# Substitutions in an antibody Fv against a DUF2795 domain-containing protein

Target, a DUF2795 domain-containing protein from Actinomycetota: MDNLGSMGNIQQYLQGINFPAQKEEVASGAEGNGAPQGVVDQIRNAATERFNGPQEVMQAIGGGQ

Starting Fv, with VH and VL each numbered sequentially: VH: QVQLVQSGAEVKKPGSSVKVSCKASGGSIRNLDISWVRQAPGQGLEWMGWIIPRLEMTNYAQKFQGRVIITADESSNTAYMELNSLKSEDTAVYYCAKLRRADYDDFNYLFLFKDGIWGQGTMVTVSS VL: DIVLTQTPLSLPVSLGDQASISCRSSQSLLHSNGNSYLHWYLQKPGQSPKLLIYKVSNRYSGVPDRFSGSGSGTDFTLKISRVEAEDLGVYFCSQESVDSPPTFGAGTKLELK

Predicted starting complex, target first:
């Protein structure tokens, strides 16, 4: 079930999204996949309006200082 | 520079709970990804879980699923680890540690203990 | 979970000796990006662990060049070219991978003979 890496399972929230995709398309897709609201909010607040793939989404919502 | 300062040592009875605090300075807890590990006397380290406050995400090691709760409070700039239903085998030093994202994680967001920023540890002793 | 097996568990030395510590993982730590996320820590009594080496061979800031790391796949080594008193303590390897939660070796105690 879970990808057991350090973070593990963020990419599961992006399943079924056809890239390239618009920001709201990605946010809505992640929300529909059960992503925490913090993840959805970070997608919606990203400067990027269109994502070319899951890697760009992951980079845009990256945490930490 | 970010620093993590933990709450003091605790002595607990079996079946009770403990909540260890990890106060951040030099940065907002909202932007700090925090992992919790423990070390039983004379033994190695054991990962318990992490929190990414900005993403409202937590992840718990399978061993602790159902017994551990990790939270972060922005107003006090403090992360917490609560361990319930304590047993004598939970006697350990508990550490919080800052994680750092790997520079090139493509699909899985790898968190590294690379920064070398750890709290000083909190001894929790569980005894009858 | 990936199991890390350290040898030896205890390593008595005289100051000035070379020291070599092995860490073997239960499966390859080679990431598809070519890195291995195998790290080394030193823990002195009463202290938190301190990072020494990250990603097999990279010395963390402030770590003397007498410390070096090497290895690949499942076999990794930490070497200390000339042991000093400040190097005594317990050494741990750790791993981070997409296939496992973070795990740690049981430790190697570097101590005076």
């Amino acid at each position: 079930m879970d990808n057991l890496g350090s973070m593990g399972n963020i990419q599961q929230y992006l399943q079924g999204i056809n890239f390239p995709a618009q920001k709201e398309e990605v946010a809505s897709g992640a929300e529909g996949n059960g992503a925490p609201q913090g993840v959805v909010d970070q997608i919606r607040n990203a400067a990027t309006e269109r994502f070319n793939g899951p890697q760009e989404v992951m980079q845009a919502i990256g945490g930490g200082q | 520079q970010v620093q993590l300062v933990q709450s003091g040592a605790e002595v607990k009875k079996p079946g009770s709970s403990v909540k260890v605090s990890c106060k951040a300075s030099g940065g907002s807890i909202r932007n700090l990804d925090i992992s919790w590990v423990r070390q039983a006397p004379g033994q190695g380290l054991e990962w318990m879980g992490w929190i990414i406050p900005r993403l409202e995400m937590t992840n718990y090691a399978q061993k602790f699923q159902g017994r551990v709760i990790i939270t972060a409070d922005e107003s006090s700039n403090t992360a917490y680890m609560e361990l319930n239903s304590l047993k004598s085998e939970d006697t350990a030093v508990y550490y919080c540690a800052k994680l750092r994202r790997a520079d090139y994680d493509d699909f899985n967001y790898l968190f590294l203990f690379k920064d070398g920023i750890w709290g000083q540890g909190t001894m929790v002793t569980v005894s009858s | 979970d990936i199991v890390l097996t350290q040898t030896p568990l205890s390593l008595p030395v005289s100051l000035g000796d070379q020291a070599s510590i092995s860490c073997r993982s239960s499966q390859s730590l080679l990431h598809s990006n070519g890195n291995s996320y195998l790290h080394w820590y030193l823990q002195k009594p009463g202290q938190s662990p301190k990072l020494l080496i990250y990603k097999v061979s990279n010395r963390y800031s402030g770590v003397p060049d007498r410390f070096s790391g090497s290895g690949s796949g499942t076999d990794f080594t930490l070497k200390i070219s000339r042991v000093e008193a400040e190097d005594l303590g317990v050494y741990f390897c750790s791993q981070e991978s997409v296939d496992s939660p973070p795990t740690f070796g049981a430790g190697t105690k570097l101590e005076l003979k």

All structures and binding outcomes here are computed predictions, not measurements.

## Trial 1: VH L110→R

From what the model says, VH L110→R likely has little effect on binding. In CDR-H3, the leucine only grazes target S6 and M7, and arginine grazes M7 alone, so there seems to be little to lose. VH K98 gains a hydrogen bond to the backbone of target Q65, without evident benefit. The starting design remains the baseline.

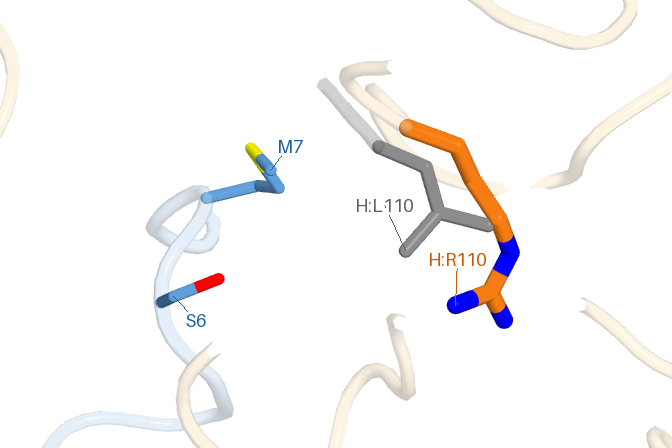
VH L110→R, with the old side chain in gray, the new one in orange, and target S6 and M7 in blue. Only one of the repeated predictions is pictured each time, with dashes for its possible hydrogen bonds; the text counts only contacts that most of the models share.

## Trial 2: VH G27→P / VH S28→R / VH E56→Y / VL P101→L

This combination greatly impairs predicted binding. Beforehand, the two CDR-H1 residues make no consistent target contact, VH E56 in CDR-H2 rests against target G38, and VL P101 in CDR-L3 brushes target L4. The variant cannot be placed reliably on the target, and no single substitution can be blamed.

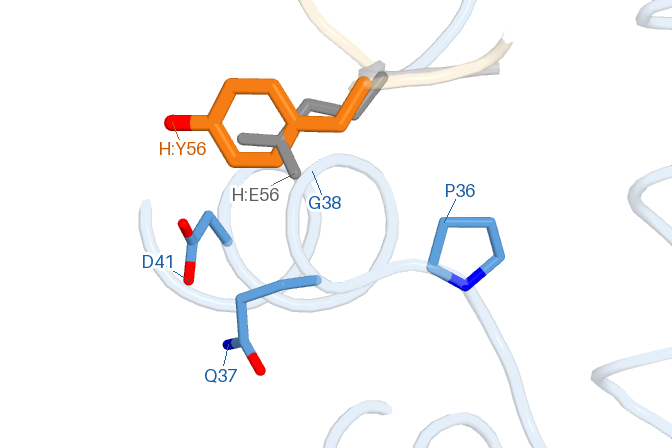
VH E56→Y beside target P36, Q37, G38 and D41.

## Trial 3: VH L55→Q

The predicted effect of VH L55→Q is strongly unfavorable for binding. This CDR-H2 leucine sits against target V39 and Q42, whereas the glutamine variant has no reliable pose. A polar amide is probably a poor substitute for a hydrophobic side chain beside the valine.

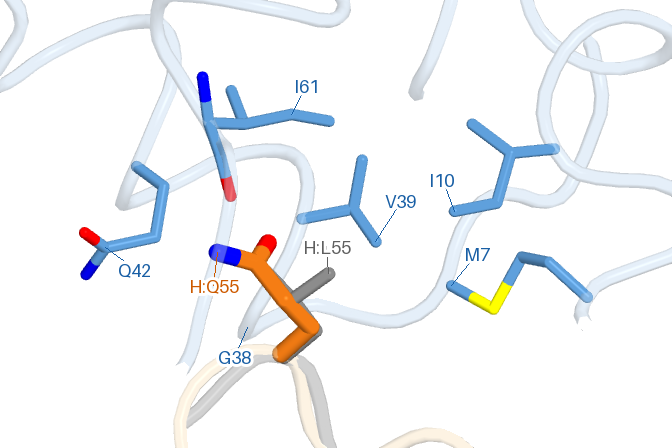
VH L55→Q laid onto the earlier pose, near target I10, V39, Q42 and I61.

## Trial 4: VH L110→I

Relative to the baseline, VH L110→I is predicted to bind better. Leucine's glancing contacts with target S6 and M7 give way to real packing against M7. Isoleucine branches closer to the backbone, which may put its hydrophobic bulk within easier reach of the methionine. The substitution joins the baseline.

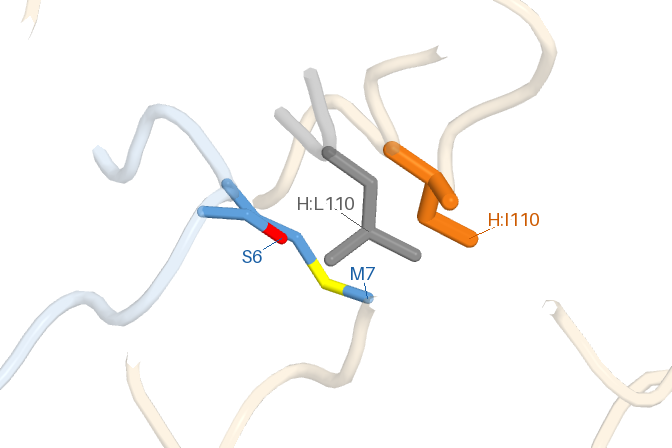
VH L110→I beside target S6 and M7.

## Trial 5: VH F107→D

One would expect VH F107→D to bind more weakly than the baseline. The CDR-H3 phenylalanine lies against target Q11, L14 and P54, and its backbone hydrogen-bonds to that of target I10. The variant's placement is uncertain, but a small, charged aspartate seems ill suited to this largely nonpolar patch.

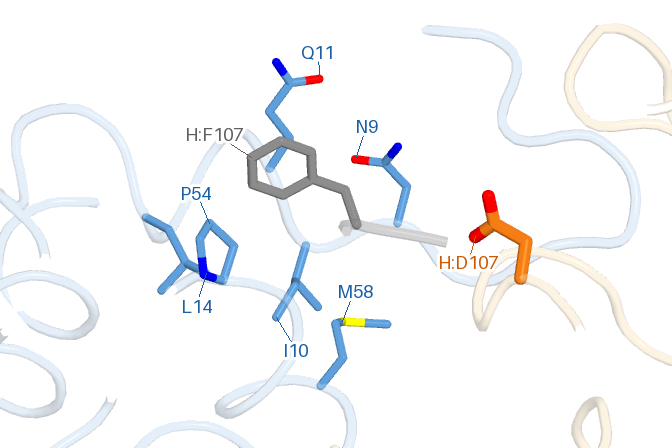
VH F107→D laid onto the earlier pose, near target I10, Q11, L14 and P54.

## Trial 6: VH I110→P

As modelled, VH I110→P likely disfavors complex formation. Its packing against target M7 disappears and the pose shifts, perhaps because proline constrains the loop backbone. VH L55 loses target I61, and VH Y109 loses its packing against target M58. VH D105 gains a backbone hydrogen bond to target Q55, while VH E56 approaches the similarly charged target D41.

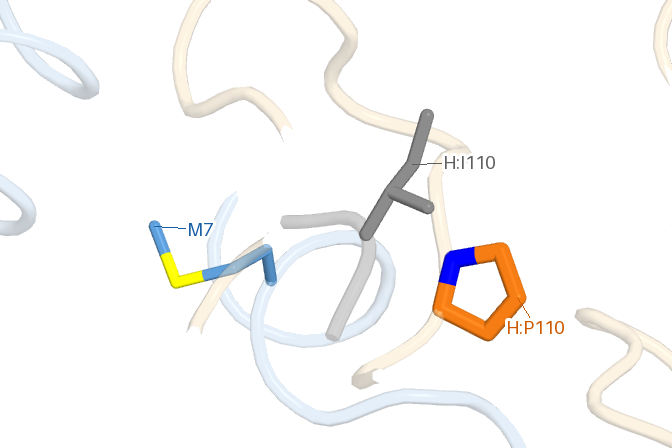
VH I110→P beside target M7.

## Trial 7: VH R54→G

According to the model, VH R54→G likely diminishes binding sharply. The CDR-H2 arginine leans on target Q42, and with glycine no dependable pose emerges. Losing the side chain and making the loop more flexible could both contribute.

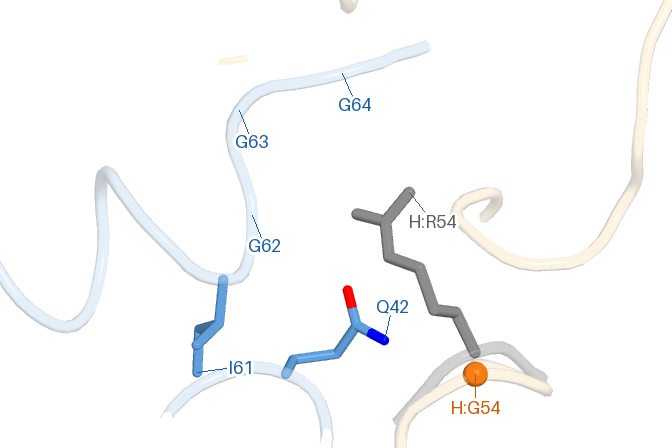
VH R54→G laid onto the earlier pose, near target Q42, I61 and G62.

## Trial 8: VL S100→R

VL S100→R hardly moves predicted binding, and the baseline stays. Serine and arginine alike only skim target G5 and S6 from CDR-L3, suggesting that the added length and charge find no partner. Elsewhere, VH Y104 picks up a contact with target G63.

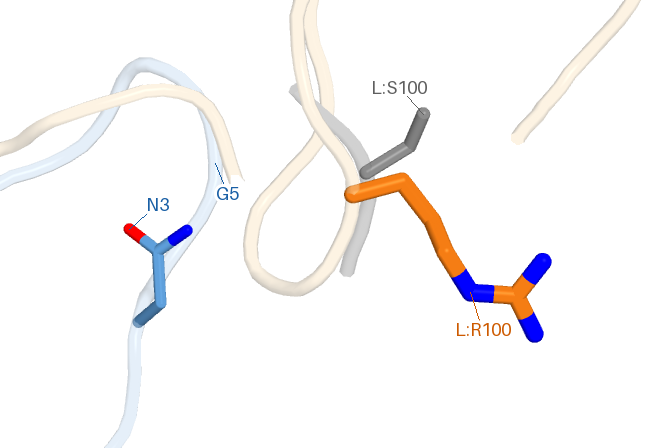
VL S100→R beside target N3 and G5.

## Trial 9: VH F111→Y

The computed effect of VH F111→Y is roughly neutral for binding, and it is not kept. In CDR-H3, phenylalanine contacts target S6 and M7, while tyrosine retains only M7. Keeping an aromatic ring against the methionine may be enough.

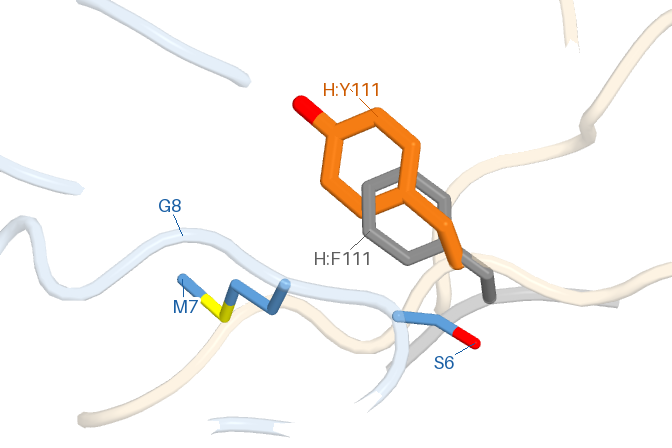
VH F111→Y beside target S6, M7 and G8.

## Trial 10: VH R54→H / VH L55→Y / VH I110→M / VL P102→Q

Relative to the baseline, this variant is predicted to bind far worse. Every replaced residue has a packing role: VH R54 against target Q42, VH L55 against target V39, Q42 and I61, VH I110 against target M7, and VL P102 in CDR-L3 against target S6. The new pose is too uncertain to interpret, and the effects cannot be separated.

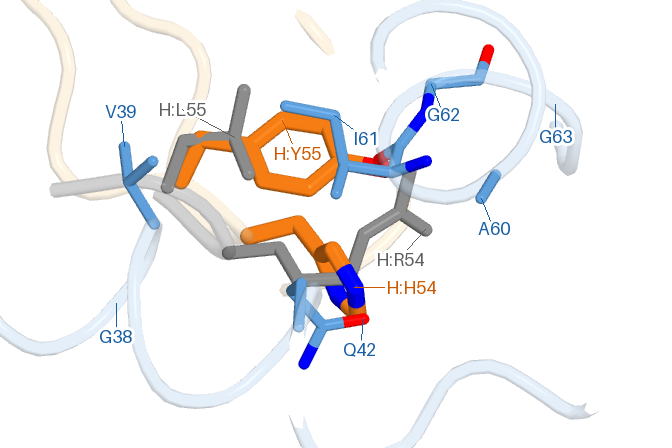
VH R54→H / VH L55→Y laid onto the earlier pose, near target V39, Q42 and I61.

## Trial 11: VH M57→F

One would expect VH M57→F to hold the target more weakly than the baseline does. The CDR-H2 methionine touches target I10 and V39, whereas phenylalanine touches I10 and Y13. VH I52 gains target M7, but VH L55 loses target I61. The rigid ring may fit this hydrophobic surface less well than a flexible chain.

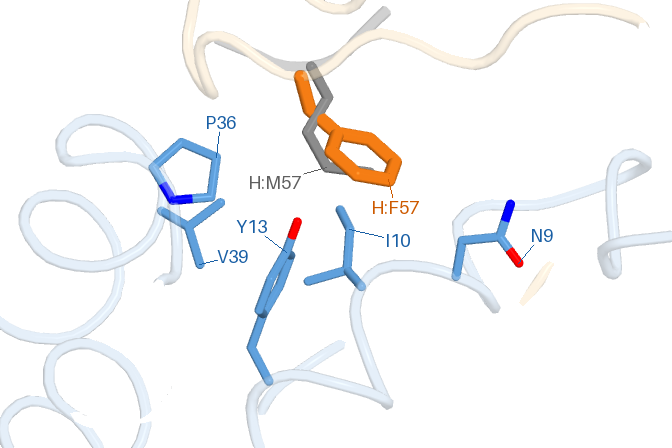
VH M57→F among target I10, Y13, P36 and V39.

## Trial 12: VH R54→S / VH R101→Q / VH Y109→L / VL V98→A

Together, these substitutions are expected to disfavor complex formation. VH S54 only brushes target G38 and Q42, giving up arginine's packing against Q42. In CDR-H3, VH Q101 still touches target G62 but lacks arginine's hydrogen bond to its backbone.

VH L109 keeps the backbone hydrogen bond with target G8 and the packing against target M58, but loses tyrosine's packing against G8 and its bond to the M58 backbone. VL position 98 in CDR-L3 makes only glancing contacts either way, and VH Y104 gains target M58. The lost contacts may explain the decline, but this trial alone cannot apportion it.

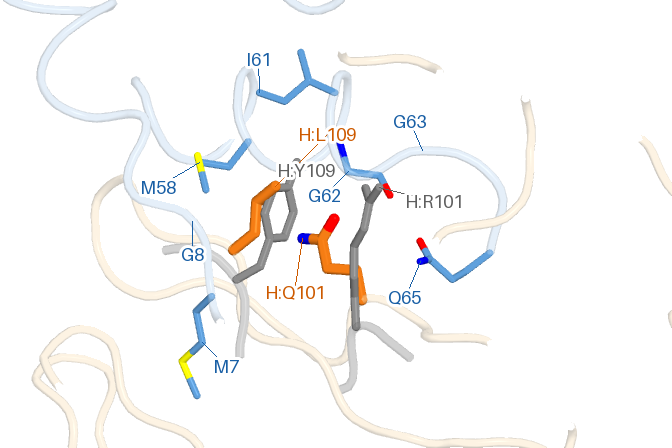
VH R101→Q / VH Y109→L near target G8, M58 and G62.

## Trial 13: VH Y109→L

From what the model says, VH Y109→L alone likely enhances binding. Leucine again gives up tyrosine's packing against target G8 and hydrogen bond to target M58. It keeps the backbone bond with G8 and nestles against target M58 and G62. Elsewhere, VH Y104 gains M58, while VL E96 and the VL S97 backbone form hydrogen bonds with target S6.

The smaller side chain may let neighboring residues settle closer. The substitution joins the baseline, and its result suggests that the decline in trial 12 involves one or more of the other three substitutions.

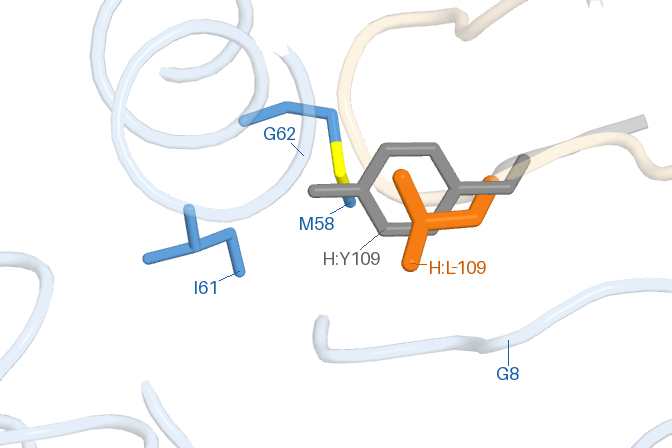
VH Y109→L beside target G8, M58, I61 and G62.

## Trial 14: VH D33→E

VH D33→E is worth a look, because this conservative change severely impairs predicted binding. The CDR-H1 aspartate scarcely reaches target Q65, and glutamate makes no lasting contact, which does little to explain so large an effect. The damage may be indirect: packing is lost between VH W50 and target G8, VH F107 and target L14, and VH N108 and target M7. VH R54 does gain a hydrogen bond to the backbone of target I61.

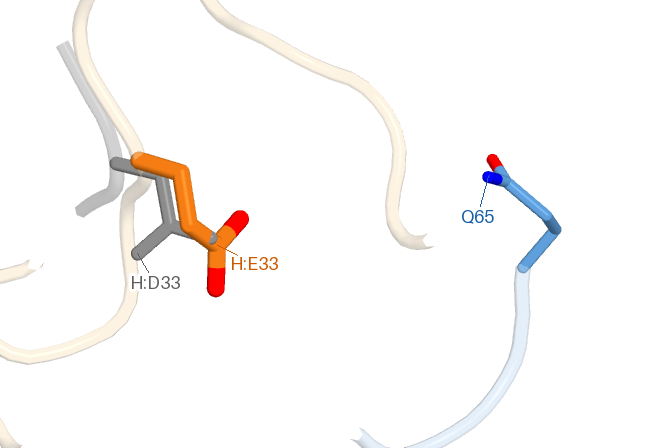
VH D33→E near target Q65.

## Trial 15: VH Y104→D

The modelled effect of VH Y104→D is highly unfavorable for binding. The CDR-H3 tyrosine lies along helical target residues Q55, M58 and Q59, whereas aspartate finds no steady partner, probably lacking the reach and nonpolar surface. The pose shifts, and VH F107 loses its backbone bond with target I10 and its packing against target Q11. New contacts from VH I52, R54 and F107 to target M7, I61 and M58, respectively, apparently do not compensate.

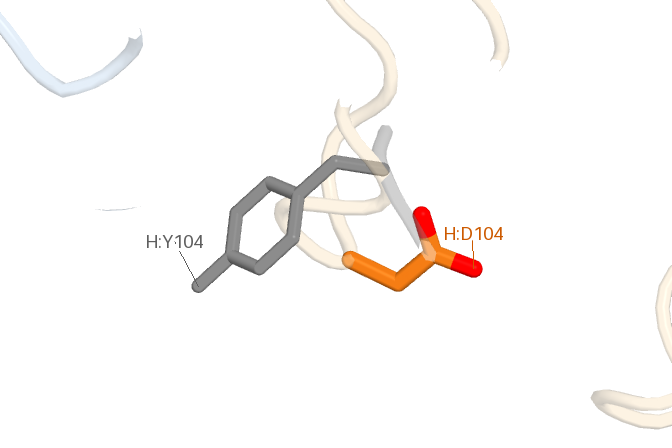
VH Y104→D, with the old binder laid onto the new pose and no target residue close enough to draw.

## Trial 16: VH L55→W / VH D106→E / VH N108→Y / VL P102→A

Relative to the baseline, this combination is predicted to bind better, and all four substitutions are kept. Where VH L55 touches target V39 and Q42, tryptophan spans target I10, V39 and I61 and hydrogen-bonds to the I61 backbone. In CDR-H3, VH E106 turns glancing contacts into packing and a backbone hydrogen bond with target Q55.

VH Y108 makes only light contacts, giving up asparagine's packing against target M7 and hydrogen bond to target N9. VL A102 loosens proline's contact with target S6, which framework residue VH W47 now meets. VH M57 trades target V39 for P36, VH R101 stops packing against target G62, and VH E56 nears the like-charged target D41. The gains at VH 55 and 106 plausibly outweigh the losses, but no variant isolates either.

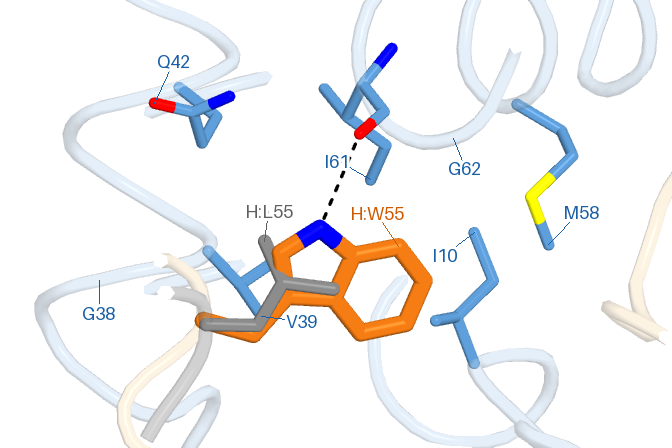
VH L55→W among target I10, V39, Q42 and I61.

## Final design: VH L55→W / VH D106→E / VH N108→Y / VH Y109→L / VH L110→I / VL P102→A

The best design comes from trial 16 and is predicted to bind far better than the start: VH: QVQLVQSGAEVKKPGSSVKVSCKASGGSIRNLDISWVRQAPGQGLEWMGWIIPRWEMTNYAQKFQGRVIITADESSNTAYMELNSLKSEDTAVYYCAKLRRADYDEFYLIFLFKDGIWGQGTMVTVSS VL: DIVLTQTPLSLPVSLGDQASISCRSSQSLLHSNGNSYLHWYLQKPGQSPKLLIYKVSNRYSGVPDRFSGSGSGTDFTLKISRVEAEDLGVYFCSQESVDSPATFGAGTKLELK

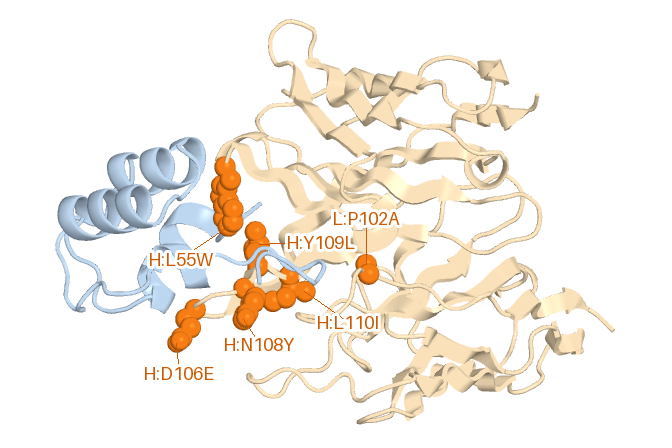
The whole final complex, with the target in pale blue, the binder in pale orange and side chains that differ from the start as orange spheres.

## What the predictions favor against this target

In CDR-H2, the predictions favor a hydrophobic residue at VH 55, facing target V39 and its neighbors I10 and I61: leucine or, within the final combination, tryptophan. They also favor keeping arginine at VH 54 against target Q42, and flexible methionine at VH 57.

In CDR-H3, they favor tyrosine at VH 104 along target M58 and Q59, joined in the final model by VH E106 at target Q55. Single substitutions also support phenylalanine at VH 107, leucine at VH 109 and isoleucine at VH 110, although these three are not among the final model's main contacts.

The target's G5–G8 loop is held by aromatic VH W47, VH W50 and VL Y37, and by backbone hydrogen bonds from VL S97, V98 and S100. VH N59 also bonds to the backbone of target G5.

The predictions argue against aspartate at VH 104 or 107, glutamine at VH 55, glycine at VH 54, phenylalanine at VH 57 and proline at VH 110. They also warn against lengthening VH D33 to glutamate, despite how little it touches the target.